The target is a thyroglobulin type-1 domain-containing protein from Araneidae.

Target sequence: MERRERTDSKCQKDRAQALQDKKNGNKGGFVPRCKKNGDYRRAQCNLSKGVCFCLDPKTGEKTTEDQKGGAQCKSS

Starting nanobody (both chains numbered sequentially): EVQLVESGGGLVQPGRSLTLSCAASGFTIRYNFMGWYRQAPGKQRELVAAIDDDDTYYADSVKGRFTISRDNAKNSIYLQMNSLRPEDTALYYCAADPEDPSNLYWGQGTQVTVSS

Co-folded model of the target and the binder:
Amino acid sequence: MERRERTDSKCQKDRAQALQDKKNGNKGGFVPRCKKNGDYRRAQCNLSKGVCFCLDPKTGEKTTEDQKGGAQCKSS
Amino acid sequence: EVQLVESGGGLVQPGRSLTLSCAASGFTIRYNFMGWYRQAPGKQRELVAAIDDDDTYYADSVKGRFTISRDNAKNSIYLQMNSLRPEDTALYYCAADPEDPSNLYWGQGTQVTVSS
């Protein structure tokens, strides 16, 4: 727990919290996926709702609405 | 680099089964979102089934009839389609979100036609 939190990115911290919430019984929660460098993955999916959307990789801010047809995300 | 190649589509009668395959190259599927989408003429592409780590998803219209599976050794996913109906007729696409750049990538699609 402690070794990574000192240097963890915003995405990694959000993911760790979401996974902990899921273990504590919050089954409907969205669990963000991160790149190896710590940024958010640009495309994200909430499988409990069957939708995908795009995030800004640095801030994690949602940049599109939920899309059932799959998210196509701009790289810039 | 990233390639997804679907196969296994065809013409079948209602009530029959098909298995679709998607072979991935250029990335390892094990840790990435993989899914099956379908698009019928004049309709929006829709997510049919997906797998992401330990989680799976099925659209309500296919629950109990379709099963997604993953074979990490073959770097492939599959869609077992049972009790097929005419409304399942569509072009079926494999989709993936490899890490870099993170976006949804698509195969060429494989046609499934369910008709008498």

All structures and shifts in binding described here are computed, not measured.

## Round 1

What happens when the binder changes from S to T at position 102, in CDR3?

Result: Computed binding goes down. S102 rests against target R41 and R42 and hydrogen-bonds to the R42 backbone. Threonine adds only a methyl group, but the variant cannot be placed reliably, so the cause is unclear. The starting design remains the running best.

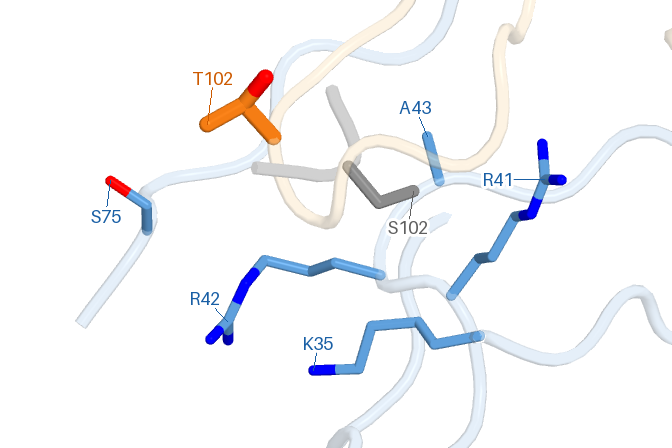
S to T at position 102 near target R41 and R42, with the old side chain gray, the new one orange and target residues blue. The close-ups each come from a single predicted structure, whose polar contacts are dashed; a bond that most other predictions lack is treated as absent in the text.

## Round 2

How does N to T at neighbouring position 103 fare?

Result: The predicted effect is negative, and the change is dropped. N103 touches target C73 and hydrogen-bonds to its backbone. The shorter threonine may not reach as far, though there is no dependable structure to confirm this.

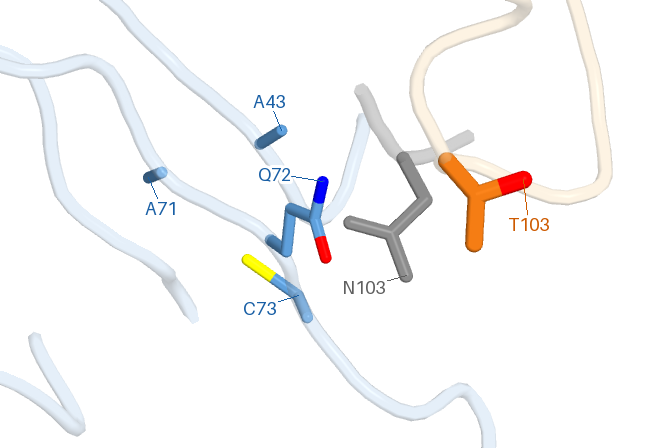
N to T at position 103, near target Q72 and C73.

## Round 3

What does S to D at position 102 do?

Result: Computed binding goes up sharply. D102 keeps serine's hydrogen bond to the target R42 backbone and adds salt bridges to K35 and R42. Binder E99 also gains a salt bridge to target R41, while losing its packing against K36. A short acidic side chain seems well matched to this basic patch. This design becomes the running best.

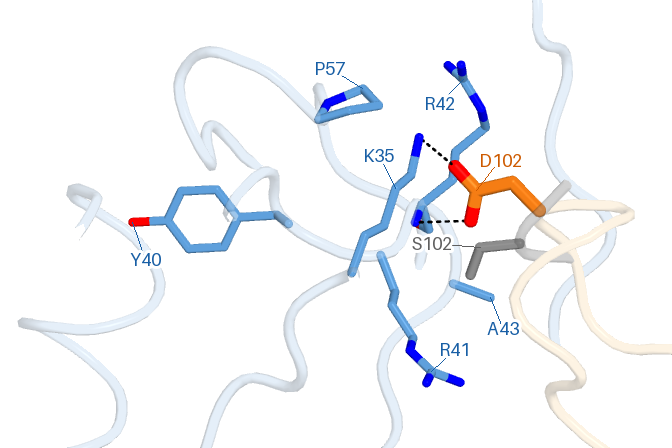
S to D at position 102, with target K35, R41 and R42.

## Round 4

What follows from Y to R at position 31 (CDR1), D to W at 52 and D to N at 55 (CDR2), and E to Q at 99 (CDR3)?

Result: The predicted effect is strongly negative, so none is kept. In the running best, Y31 hydrogen-bonds through its backbone to target R33, while D52, D55 and E99 form salt bridges with target R33, K22 and R41, respectively. Removing these acids plausibly costs charge attraction, but the variant's placement is too uncertain to tell.

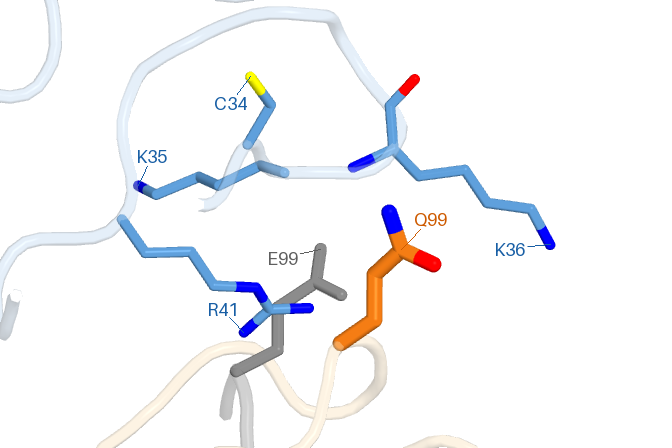
E to Q at position 99, near target K35, K36 and R41.

## Round 5

How does the binder respond to F to M at position 33 (CDR1), Y to F at 57 (CDR2), and D to E at 97 with N to T at 103 (CDR3)?

Result: Computed binding goes down steeply, and the running best stands. M33 preserves contact with target C45 and L47, as F57 does with L47 and G50. E97 touches target A43 but lacks aspartate's salt bridge to R41, and T103 lets go of target Q72 and C73. T103 is a suspect, given round 2, but need not act alone.

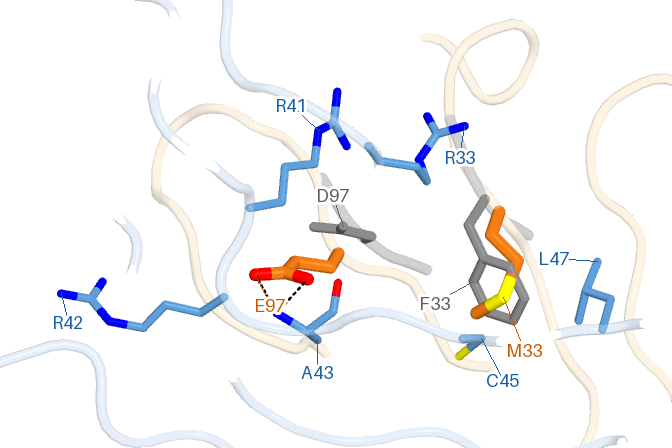
D to E at position 97 and F to M at 33, with target R41, A43, C45 and L47.

## Round 6

What about F to Y at position 33 together with P to L at 98, in CDR3?

Result: The predicted effect is positive, and both changes are carried forward. Y33 retains the ring's contacts with target C45 and L47 and also reaches C52. Position 98 only grazes target R41, before and after. Fuller packing may outweigh the loss of binder E99's salt bridge to target R41, but neither change is tested alone.

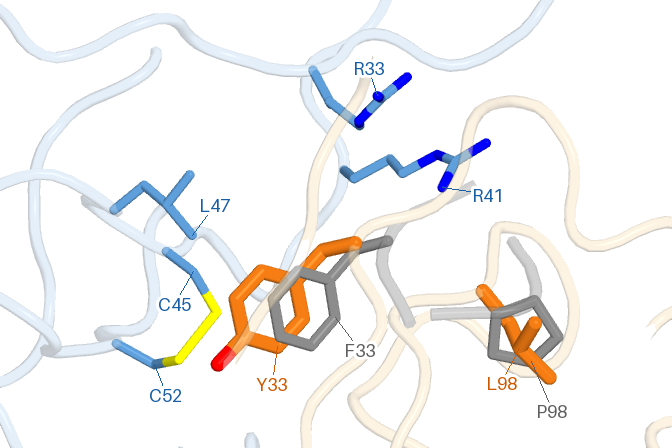
F to Y at position 33 and P to L at 98, with target R41, C45, L47 and C52.

## Round 7

What comes of T to W at position 56 (CDR2), D to E at 97, E to W at 99 and D to E at 102?

Result: Computed binding goes far down, and the set is discarded. T56 hardly meets the target, but D97, E99 and D102 all engage its basic patch of K35, K36, R41 and R42. Longer acids and a bulky tryptophan may fit that patch poorly, although no trustworthy arrangement emerges to show it.

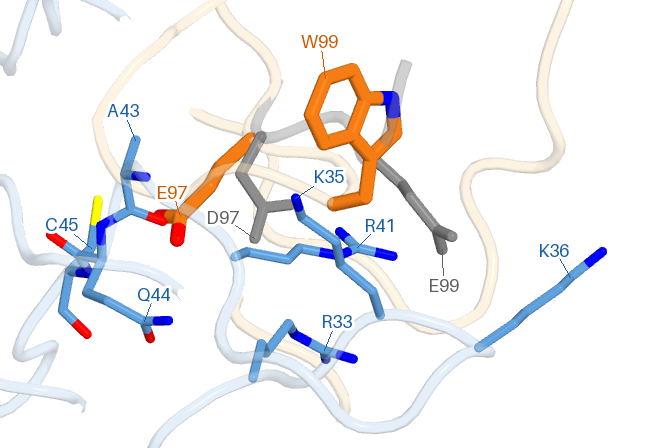
E to W at position 99 and D to E at 97, laid onto the earlier pose near target K35, K36 and R41.

## Round 8

What is the effect of R to S at position 30 (CDR1), Y to T at 31, D to E at 52 and D to L at 97?

Result: Computed binding goes up, giving a new running best. L97 gives up a salt bridge to target R41, keeps its backbone hydrogen bond there, and nestles against R33, A43, Q44 and C45. E52 preserves the salt bridge to target R33, T31 loses its backbone bond to that residue, and position 30 still makes no lasting contact. Leucine's nonpolar packing is a likely contributor, though it is not isolated.

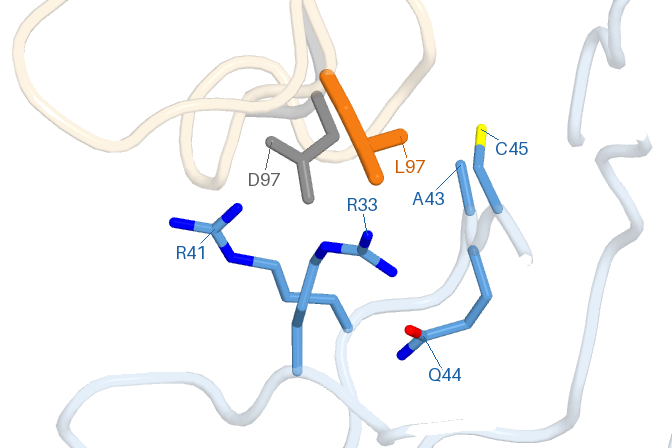
D to L at position 97, among target R33, A43, Q44 and C45.

## Round 9

How do L to W at position 98 and N to D at 103 fare together?

Result: The pair has a large negative predicted effect and is dropped. W98 gains a backbone hydrogen bond to target R41. D103 still holds target C73 but loses Q72, as does binder framework residue W106. Unlike asparagine's amide, a carboxylate cannot donate a hydrogen bond, which may matter here.

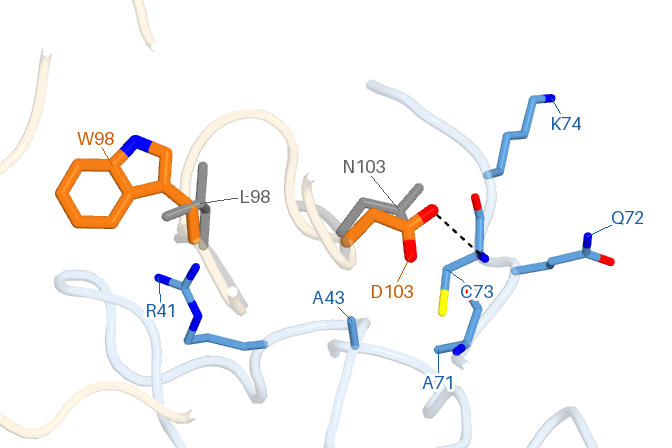
N to D at position 103 and L to W at 98, with target R41, Q72 and C73.

## Round 10

What if T to Y at position 56 accompanies N to Y at 103?

Result: Computed binding goes down markedly, so neither is kept. Position 56 still only brushes target L47. Y103 loses asparagine's hydrogen bonds to target Q72 and C73, and binder W106 again releases Q72. The ring is probably a poor substitute for a compact amide.

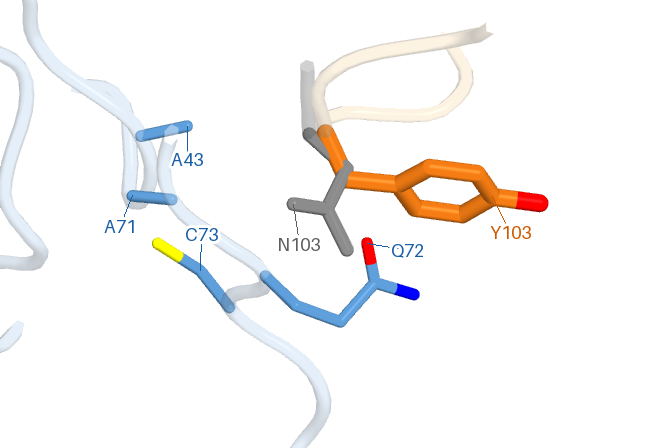
N to Y at position 103, near target A43, Q72 and C73.

## Round 11

What does Y to I at position 33 do on its own?

Result: The predicted effect is strongly negative, and Y33 stays. Isoleucine keeps contact with target L47 but trades C45 for R33. Other contacts shift too, and the binder's framework L47 loses its backbone bond to target K68. A flat aromatic ring appears to suit this spot better than a branched aliphatic chain.

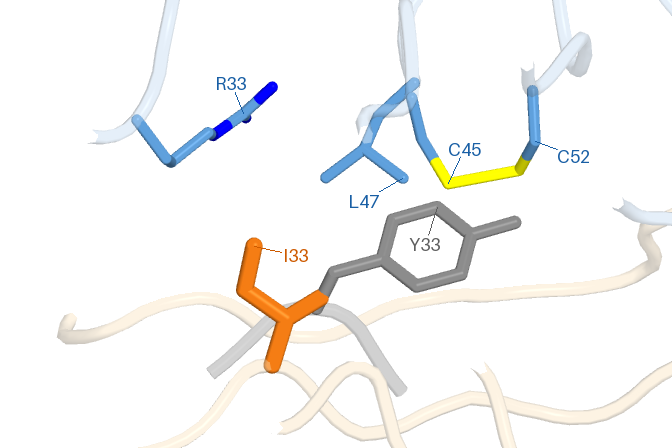
Y to I at position 33, with target R33, C45 and L47.

## Round 12

What happens with D to I at position 55, L to N at 97, L to D at 98 and N to W at 103?

Result: Computed binding goes down heavily, leaving the running best in place. I55 loses the salt bridge to target K22, N97 loses leucine's broad packing, and W103 merely skims target Q72 and C73. D98 gains a backbone hydrogen bond to target R41, apparently too little to offset such widespread losses.

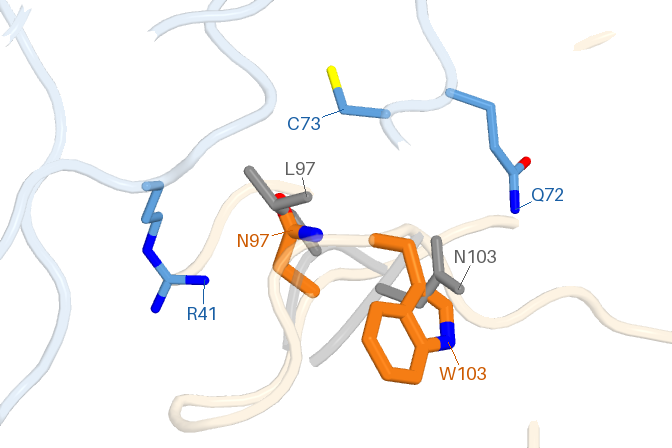
L to N at position 97 and N to W at 103 near target R41, Q72 and C73, with the old binder laid onto the new pose.

## Round 13

What about N to F at position 32 (CDR1), D to L at 55, Y to R at 57 and E to R at 99?

Result: The predicted effect is negative, and the set is dropped. Position 32 has little contact either way. R57 adds a hydrogen bond to the target S48 backbone, but L55 forfeits the salt bridge to target K22, and R99 brings positive charge beside target R41. Poorer charge matching is the likely cost.

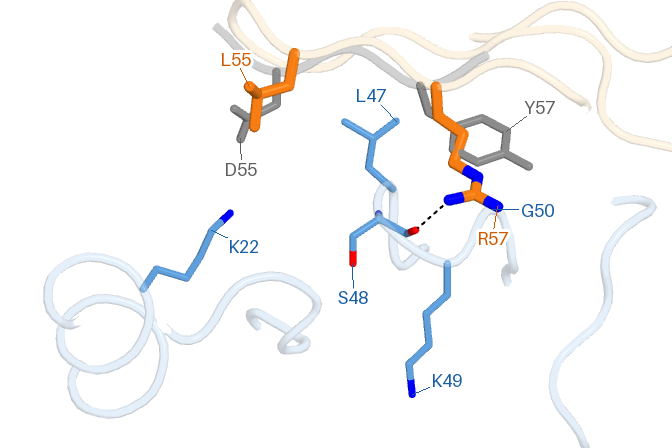
Y to R at position 57 and D to L at 55, with target K22, L47 and S48.

## Round 14

How does E to D at position 52 fare alongside T to I at 56?

Result: Computed binding goes down, so E52 and T56 remain. Either acid pairs with target R33, and position 56 stays marginal. Binder L97 loses target R33 and C45, and binder Y57 loses K49, yet polar contacts appear elsewhere. These mixed shifts do not clearly explain the outcome.

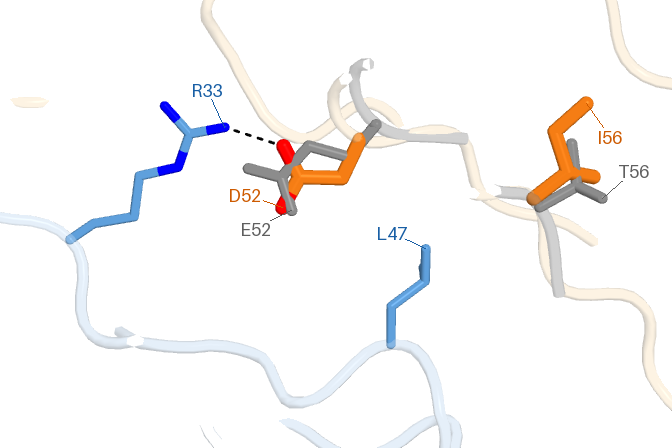
E to D at position 52 and T to I at 56, with target R33 and L47.

## Round 15

What follows from D to G at position 54, in CDR2?

Result: Computed binding is essentially unchanged, and the running best keeps D54. Neither residue makes steady contact with the target, which probably explains why this acid is dispensable.

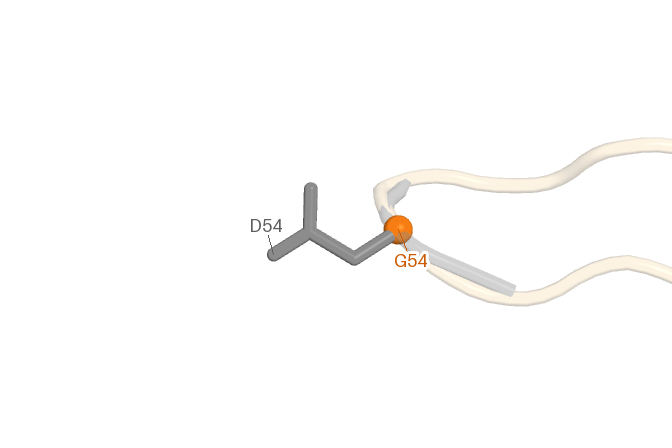
D to G at position 54, with no target residue close enough to draw.

## Round 16

What is the effect of E to M at position 99, D to P at 102, N to R at 103 and L to F at 104, all in CDR3?

Result: The predicted effect is strongly negative, and none is kept. The binder docks differently, with F104 against target C45, L47 and G50 to C52, whereas L104 lies on G70. M99 and P102 leave the basic patch, and R103 loses the bonds to target Q72 and C73. The new packing seemingly cannot replace those polar anchors.

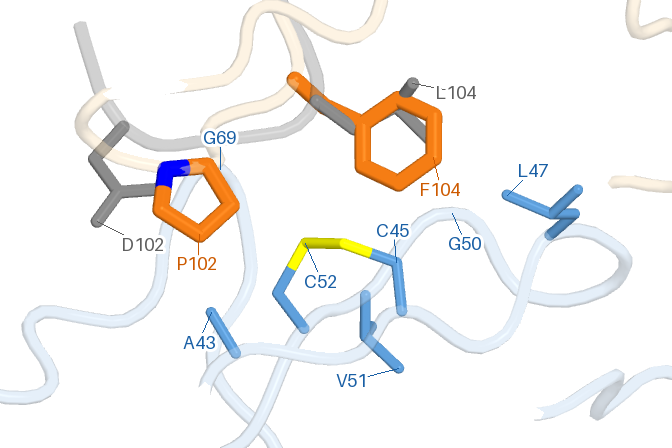
L to F at position 104 and D to P at 102 near target A43, C45 and L47, with the old binder laid onto the new pose.

## What the predictions favor

The best design overall comes from round 8, and its predicted binding is far above that of the start. It carries S30, T31, Y33, E52, L97, L98 and D102.

Final sequence: EVQLVESGGGLVQPGRSLTLSCAASGFTISTNYMGWYRQAPGKQRELVAAIEDDDTYYADSVKGRFTISRDNAKNSIYLQMNSLRPEDTALYYCAALLEDPDNLYWGQGTQVTVSS

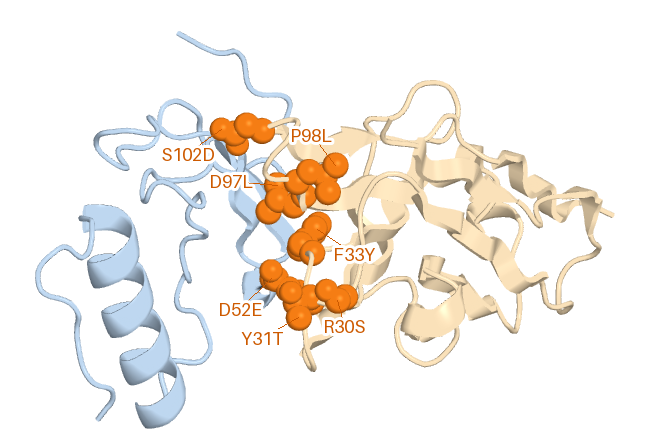
The final complex, with the target pale blue, the binder pale orange and side chains that differ from the start as orange spheres.

The predictions favor acids facing the target's basic residues. The clearest case is binder D102, beside target K35 and R42. Binder E52, D55 and E99 fit the same pattern, meeting target R33, K22 and the K35 and R41 patch, respectively.

For packing, they favor an aromatic ring at binder position 33 against target C45 and L47, and probably leucine at 97 against target A43 to C45, although that leucine arrives with other changes. Binder Y57 also covers target L47. At binder position 103 they favor asparagine, which hydrogen-bonds to target Q72 and C73, while L104 and framework residues Y37, R45, L47 and W106 hold the target loop from K68 to Q72.

The predictions argue against replacing N103, putting isoleucine at 33 or threonine at 102, and stripping away or reversing the negative charges that face the target's lysines and arginines.